Mutating a nanobody against CutA

The target was the periplasmic divalent cation tolerance protein CutA: MDGASGSESGYRIVMVTAPAESAGQMARALVKRGLAACVNVVPGLKSIYRWRGNVEESSEVLLIAKTTSGAVGRLIEAVRELHPYEVPEIVSIEIAEGLPEYLRWISESVP

The starting binder was a nanobody (VHH): EVQLVESGGGLVQPGGSLRLSCAASGFTFSDHFMSWVRQAPGKGLEWIGRIGLSGYAMYNPSLQSLVTISRDNSKNTLYLQMNSLRAEDTATYYCARIFKTRSEERYYWGQGTTVTVSS

Predicted complex (target, then binder):
């Protein structure tokens, strides 16, 4: 059965980490552009990772965007445009279920 | 080694247009953001803009109406189109690869090309 291009059912959480100074502006842009219904900006994130053989730490901010499955690609493109890093951390997670009224609101907020 | 070589600078009359080129080598050009930066005589560096992998460009808002950044990945070349030039646009123009990650920030610069806007 053929599928329609650009339309997917479902909802996603997209997680992005960013420096504190860029997170708020990025979140506002994603909502204003209709790419996310809501973006939580969570301060106090400590990123622990391996870099050149060493375990390093950075203080960052976590953005949690709520959007539709069909908008994820456009959302990722926008984050890459806005993010100060050349390879930003961007991952998505499928929302298995949620409050129906809230999920409908996501759909209405993301054209 | 990363090499960036700008060209196309010179003397131009006020109101004129100029297209600068930057030939890139020593890295996979299509995999990296590329930037233009300028420095007017006696002034600090001024960021002009950045172009991403898909061709999206971001600009310094004060210069947005005057410039267009483009890239040709098949030729490993970055371009800066400038229009309606004024005397205050006189500067050395640099092609740059500005690499930023969570862990580091690295800058690769060309030698620059000088643009003089004068009667």
């Amino acid at each position: 059965m053929d599928g329609a291009s650009g339309s997917e059912s479902g909802y996603r959480i997209v997680m992005v980490t960013a420096p504190a100074e860029s997170a708020g502006q990025m979140a506002r842009a994603l909502v204003k552009r209709g790419l996310a219904a809501c973006v939580n900006v969570v301060p106090g994130l400590k990123s622990i990772y391996r870099w050149r053989g060493n375990v390093e730490e950075s203080s960052e901010v976590l953005l949690i965007a709520k959007t539709t499955s069909g908008a994820v690609g456009r959302l990722i493109e926008a984050v890459r445009e806005l993010h100060p890093y050349e390879v930003p951390e961007i991952v998505s997670i499928e929302i298995a279920e949620g409050l129906p009224e809230y999920l409908r609101w996501i759909s209405e907020s993301v054209p | 080694e990363v090499q960036l070589v700008e060209s196309g600078g010179g003397l131009v009359q006020p109101g004129g247009s100029l297209r600068l080129s930057c030939a890139a080598s020593g890295f996979t050009f299509s995999d990296h953001f590329m930037s233009w930066v300028r420095q007017a005589p006696g002034k600090g560096l001024e960021w002009i803009g950045r172009i991403g992998l898909s061709g999206y460009a971001m600009y310094n808002p004060s210069l947005q109406s005057l410039v267009t950044i483009s890239r040709d990945n098949s030729k490993n070349t970055l371009y800066l189109q400038m229009n309606s030039l004024r005397a205050e646009d006189t500067a050395t123009y640099y092609c740059a690869r500005i690499f930023k990650t969570r862990s580091e920030e690295r800058y690769y610069w060309g030698q620059g090309t000088t643009v003089t806007v004068s009667s």

The site spanned CutA's strands, loops and a helix, and included several glutamates. The nanobody's CDR3 loop lay against target Tyr49 and Trp51, CDR1 met target Glu86, and CDR2 reached target Glu81. Numbering is sequential along each chain and follows no antibody scheme. All structures and binding changes here were computed from modelled interfaces, not measured. Each variant was made from, and compared with, the best design so far, called the reference.

The first variant carried Tyr56→Lys in CDR2, where the tyrosine had no stable contact with CutA. The mutation was predicted to be beneficial, and the variant became the reference. The lysine lay against target Glu81 and formed a salt bridge with it, which probably outweighed repulsion from nearby target Arg33. Elsewhere, binder Ser103 gained a hydrogen bond to target Glu56, while binder Lys100 lost its backbone bond to target Glu86.

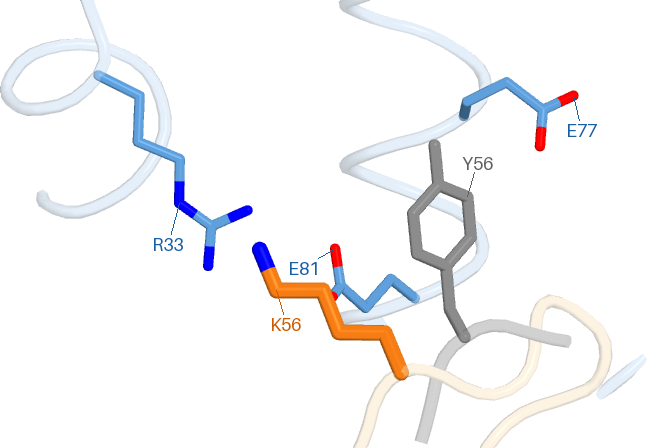
Tyr56→Lys, with the old side chain in gray, the new one in orange, and target Arg33, Glu77 and Glu81 in blue. Throughout, dashed lines are the polar contacts of just the one model drawn; a bond that most other predictions lack is treated as absent in the text.

Next came Phe33→Lys in CDR1 with Ser54→Leu in CDR2. The phenylalanine had touched target Tyr85 and Glu86, bonding to the latter through its backbone; the serine had no steady partner. The pair was predicted to be beneficial and was carried forward. Lys33 hydrogen-bonded to the backbone of target Arg80, His83 and Tyr85, while Leu54 rested on target Glu77 and Glu81 and made a backbone bond to Glu81. A positive amine suits the exposed carbonyls at a helix end, though either mutation could have supplied the gain.

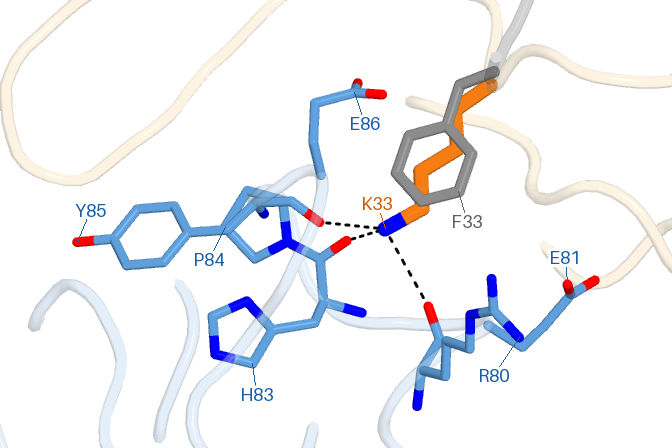
Phe33→Lys beside target Arg80, His83, Tyr85 and Glu86.

Leu54→Tyr was then combined with Ser103→Tyr in CDR3. The leucine had covered target Glu77 and Glu81, and the serine had hydrogen-bonded to target Tyr49 and Glu56 while touching Trp51. This variant was predicted to be deleterious and was dropped. Tyr54 kept only the Glu81 contacts, and Tyr103 leaned on the target's aromatic rings without the serine's hydrogen bonds, possibly a poor exchange.

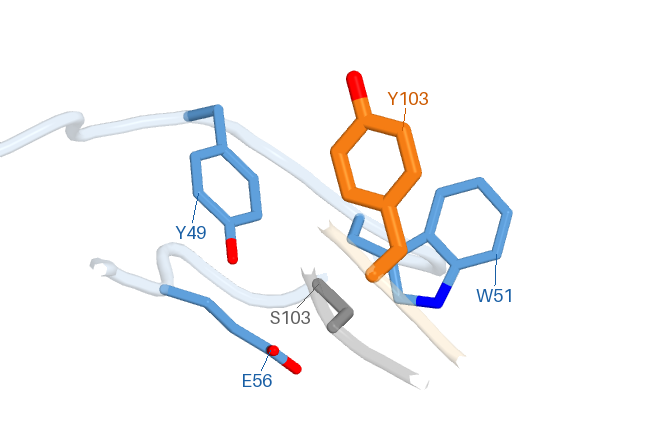
Ser103→Tyr with target Tyr49, Trp51 and Glu56.

Another variant paired Met58→Lys in CDR2 with Ser103→Pro. The methionine had nestled against target Ser22, Gln25 and Leu82, and the serine had bonded to target Tyr49 and Glu56. The prediction was strongly deleterious, so the reference stood. The nanobody could no longer be placed reliably on CutA. Proline lacks a hydroxyl and constrains the backbone, while lysine charges a nonpolar position; either might have been responsible.

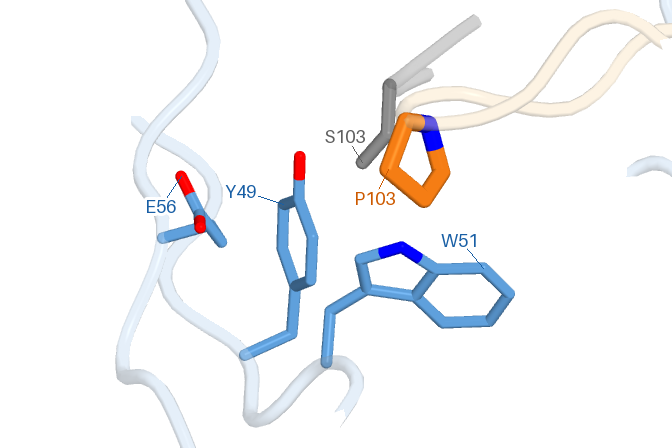
Ser103→Pro near target Tyr49, Trp51 and Glu56.

Arg102→Thr changed CDR3 alone. The arginine had formed salt bridges with target Glu60 and Glu89, hydrogen-bonded to Thr17, and lain along Ser47, Tyr49 and Tyr85. Its replacement was predicted to be highly deleterious, and no trustworthy complex emerged. Threonine, short and uncharged, presumably could neither reach the glutamates nor complement them.

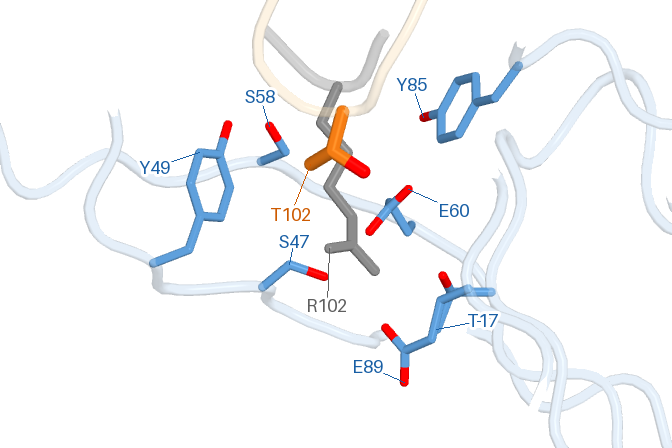
Arg102→Thr among target Thr17, Tyr49, Glu60, Tyr85 and Glu89.

Thr101→Arg and Ser103→Lys were tried together. Both original residues had touched target Trp51, and the serine also had its bonds to target Tyr49 and Glu56. A severely deleterious effect was predicted, with the binding mode left uncertain. Long, positive side chains on both sides of binder Arg102 may have crowded the loop or repelled one another.

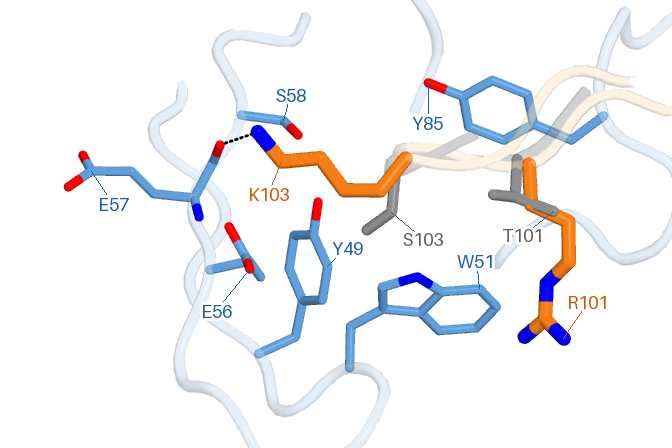
Thr101→Arg and Ser103→Lys with target Tyr49, Trp51, Glu56 and Tyr85.

The reversion Lys33→Phe was coupled with Ser103→Pro. The lysine had engaged the backbone of target Arg80, His83 and Tyr85, and the serine had contacted target Tyr49, Trp51 and Glu56. This combination was predicted to be strongly deleterious and gave no dependable arrangement. Neither new side chain could donate a hydrogen bond. Since Phe33 had allowed a defined complex earlier, suspicion fell partly on the proline, although it was never tested alone.

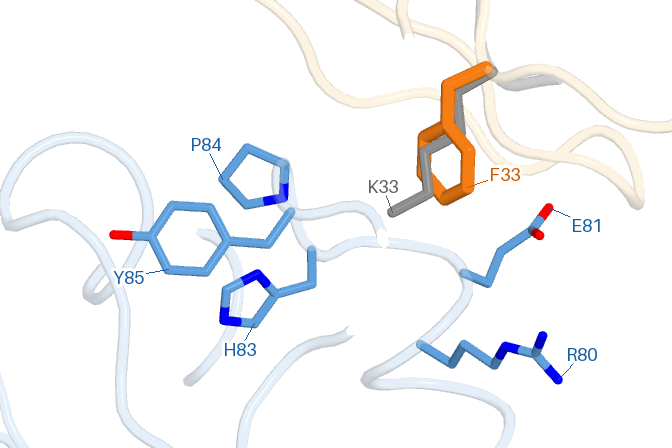
Lys33→Phe, with the variant laid onto the reference pose, near target Arg80, His83 and Tyr85.

Lys33→Ala came with Leu54→Tyr, altering the residue bonded to the target backbone around His83 and the one resting on target Glu77 and Glu81. Together they were predicted to be very deleterious. Tyr54 preserved the leucine's contacts, but Ala33 had no lasting partner, and binder Arg50 shifted its backbone bonding from target Leu82 to Glu81 and His83. Loss of the amine seemed the likelier cause, though the pairing left that unproven.

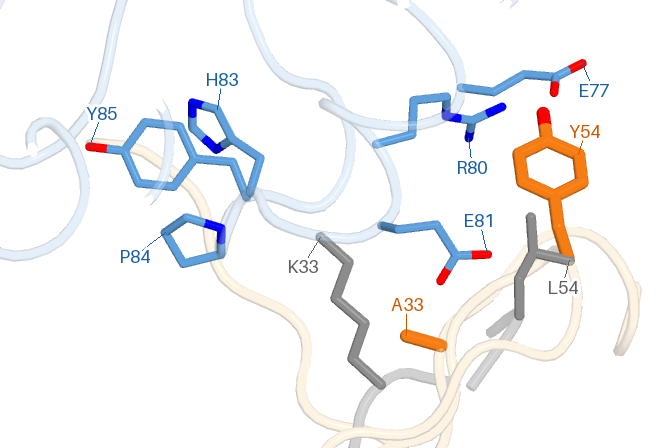
Lys33→Ala and Leu54→Tyr with target Glu77, Arg80, Glu81, His83 and Tyr85.

Lys33→Thr, a single mutation, replaced the same donor to the backbone of target Arg80, His83 and Tyr85. It was predicted to be strongly deleterious, and the nanobody's placement became unreliable. This isolated the importance of Lys33: a short polar side chain apparently could not substitute for a long, charged one.

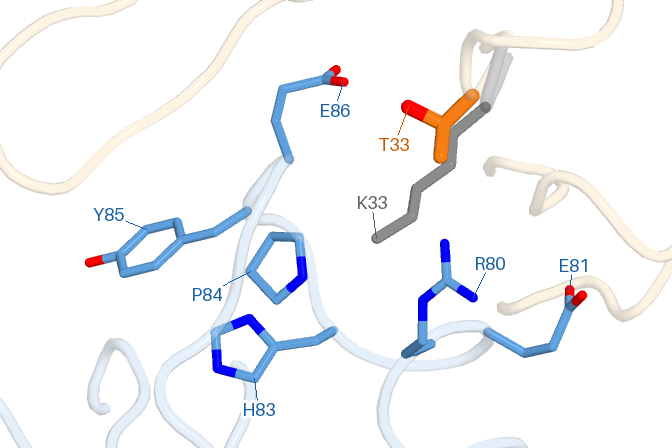
Lys33→Thr beside target Arg80, His83, Tyr85 and Glu86.

Gly52→Ala added a methyl group in CDR2, where the glycine had only grazed target Glu81. The predicted effect was deleterious, and large. Ala52 made no steady contact, binder Leu53 and Leu54 lost their backbone bonds to target Glu81, and binder Lys33 lost its bond to target Tyr85. Glycine probably permitted a loop shape or close approach on which its neighbours depended.

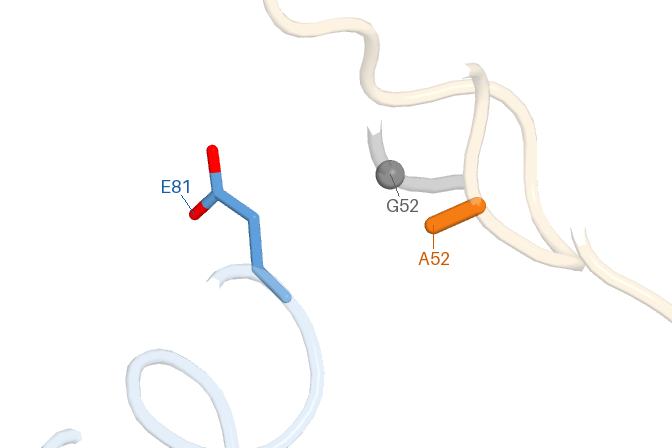
Gly52→Ala next to target Glu81.

Arg50→Phe in CDR2 was paired with Ser103→Asn. The arginine had bonded to the backbone of target Leu82 and touched Pro84; the serine had bonded to target Tyr49 and Glu56. The variant was predicted to be deleterious. Phe50 sat against target Leu82, His83 and Pro84 without a hydrogen bond, whereas Asn103 retained the serine's bonds. The cost may have come from the missing backbone bond or from changes along CDR3, where binder Lys100 lost a salt bridge to target Glu21.

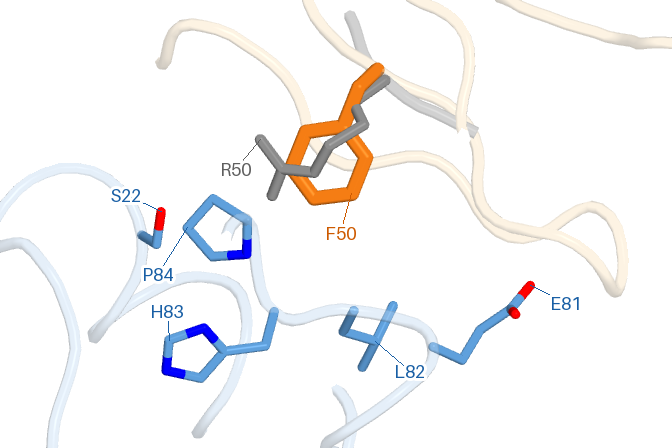
Arg50→Phe with target Leu82, His83 and Pro84.

Gly55→Thr and Thr101→Leu followed. The glycine's backbone had hydrogen-bonded to target Glu81, and the threonine had rested on target Trp51. Predicted to be highly deleterious, the variant yielded no convincing complex. A branched residue might have distorted the CDR2 turn, or leucine might have fitted poorly beside the tryptophan.

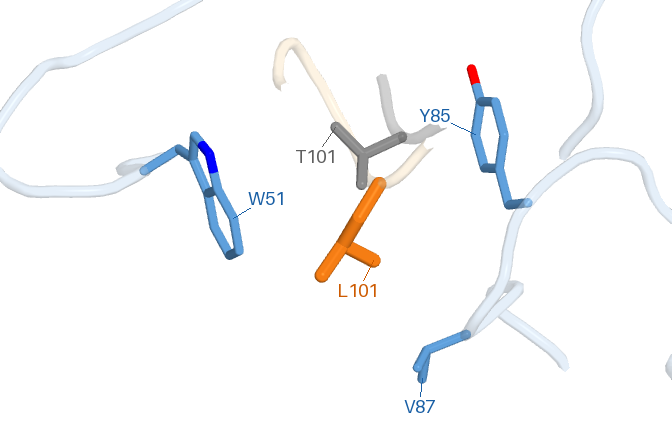
Thr101→Leu near target Trp51, Tyr85 and Val87.

Arg102→Met revisited the arginine that bridged target Glu60 and Glu89. The mutation was predicted to be strongly deleterious, leaving no credible binding geometry. Methionine is long and flexible, yet it fared like threonine, suggesting that this pocket needed arginine's charged, hydrogen-bonding tip as well as its reach.

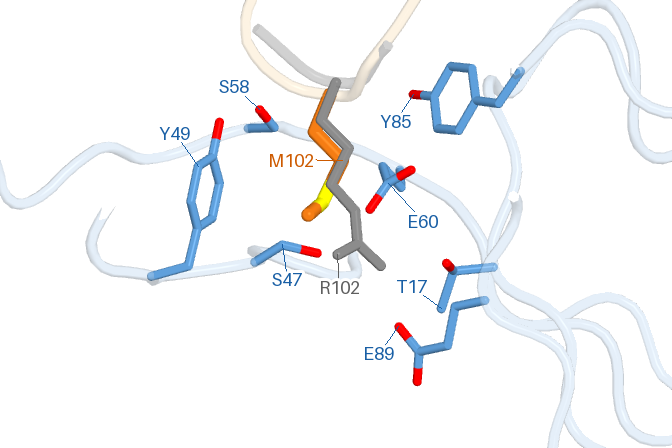
Arg102→Met among target Thr17, Tyr49, Glu60, Tyr85 and Glu89.

Tyr59→Lys altered a CDR2 residue whose backbone hydrogen-bonded to target Gln25. It was predicted to be essentially neutral and was not kept. Lysine made the same bond, although binder Met58 lost touch with target Ser22. A contact made through the main chain plausibly left the side chain free to vary.

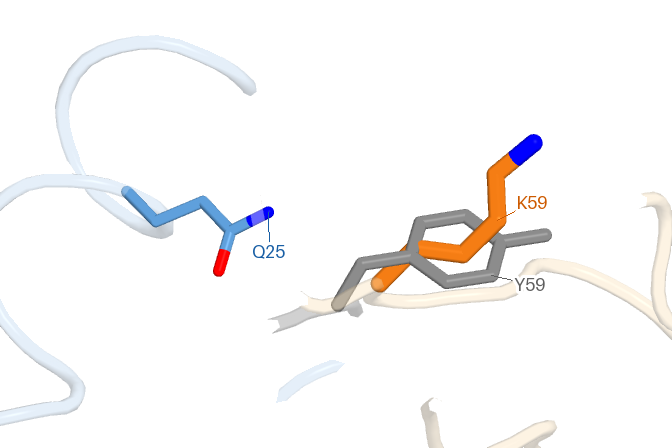
Tyr59→Lys next to target Gln25.

Lys56→Tyr restored the starting residue. In the reference, the lysine touched target Glu81 and bonded to it through the backbone, but no longer formed the salt bridge. The reversion was predicted to be beneficial and became the new reference. Tyrosine kept the backbone bond and now spread across target Arg33, Ala78, Glu81 and Leu82. The intervening mutations at binder positions 33 and 54 had probably settled CDR2 where the ring could find a surface, so the preferred residue changed with its context.

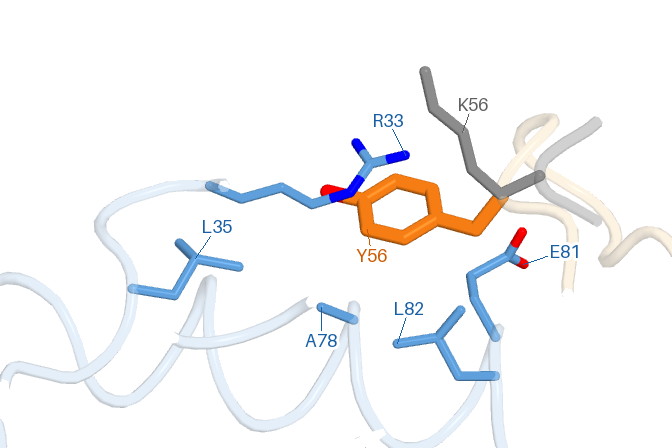
Lys56→Tyr with target Arg33, Ala78, Glu81 and Leu82.

Ala57→Thr in CDR2 was combined with Phe99→Tyr in CDR3. The alanine had just brushed target Leu82, and the phenylalanine had lain against target Glu86. A beneficial effect was predicted, and both mutations entered the reference. Each new residue made the same contact as its predecessor, so the contacts did not explain the gain, and neither mutation could be credited alone.

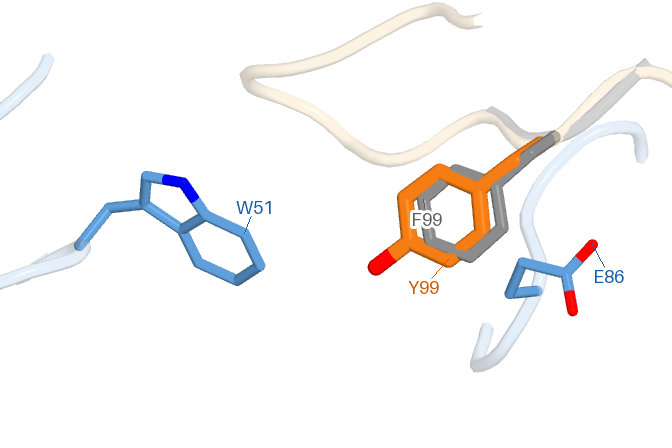
Phe99→Tyr near target Trp51 and Glu86.

Met58→Lys was then made by itself, at the methionine that touched target Ser22, Gln25 and Leu82. It was predicted to be strongly deleterious and was discarded. The lysine hydrogen-bonded to Gln25 but gave up the methionine's packing, and binder Tyr56 lost contact with target Ala78 and Leu82. New polar contacts, including one from binder His32 to target Glu86, apparently could not repay the disruption of this nonpolar patch.

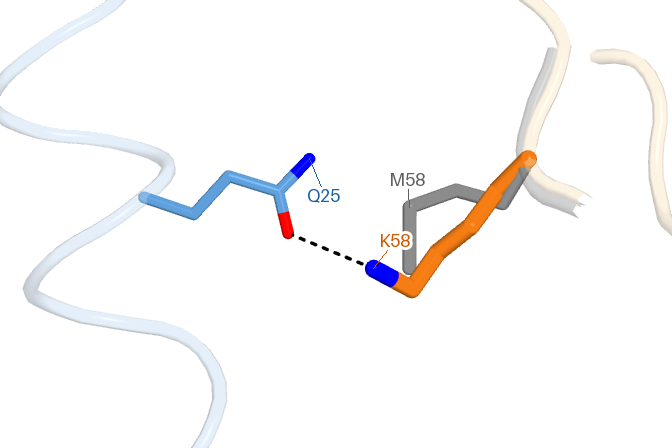
Met58→Lys, with the reference binder laid onto the new pose, beside target Gln25.

The best design overall carried Phe33→Lys, Ser54→Leu, Ala57→Thr and Phe99→Tyr. Its interface was modelled with confidence, and it was predicted to bind far better than the starting nanobody.

Its sequence was: EVQLVESGGGLVQPGGSLRLSCAASGFTFSDHKMSWVRQAPGKGLEWIGRIGLLGYTMYNPSLQSLVTISRDNSKNTLYLQMNSLRAEDTATYYCARIYKTRSEERYYWGQGTTVTVSS

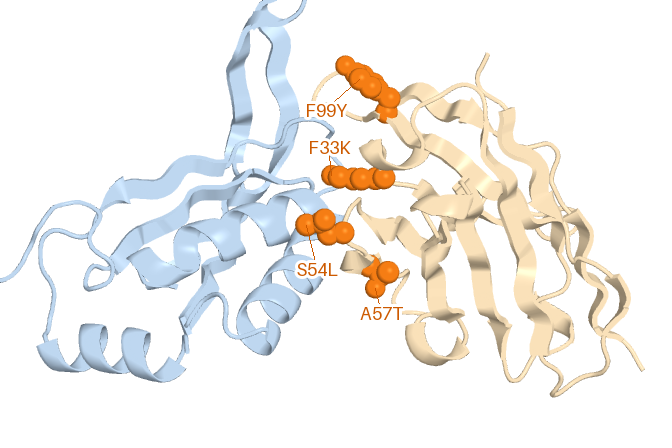
The final complex, with CutA in pale blue, the nanobody in pale orange, and side chains that differ from the start as orange spheres.

Against CutA, the predictions favored long, positive side chains at specific places: binder Arg102 reaching target Glu60 and Glu89, and binder Lys33 meeting the backbone of target Arg80, His83 and Tyr85. Along the target helices they favored close packing by binder Leu54, Tyr56 and Met58, with Gly52 apparently letting the CDR2 backbone bond to target Glu81. They also supported keeping binder Arg50, Gly55, Thr101 and the small, hydrogen-bonding Ser103, although these were changed only in double mutants. Binder Thr57 and Tyr99 were favored as a pair, and position 59 tolerated lysine.

The predictions argued against shortening or neutralizing binder residues 33 and 102, adding bulk at 52, or putting lysine at 58 and, less certainly, against proline or large side chains at 103. Although the site was rich in glutamates, positive charge was favored where it met well-placed acceptors without displacing nonpolar packing.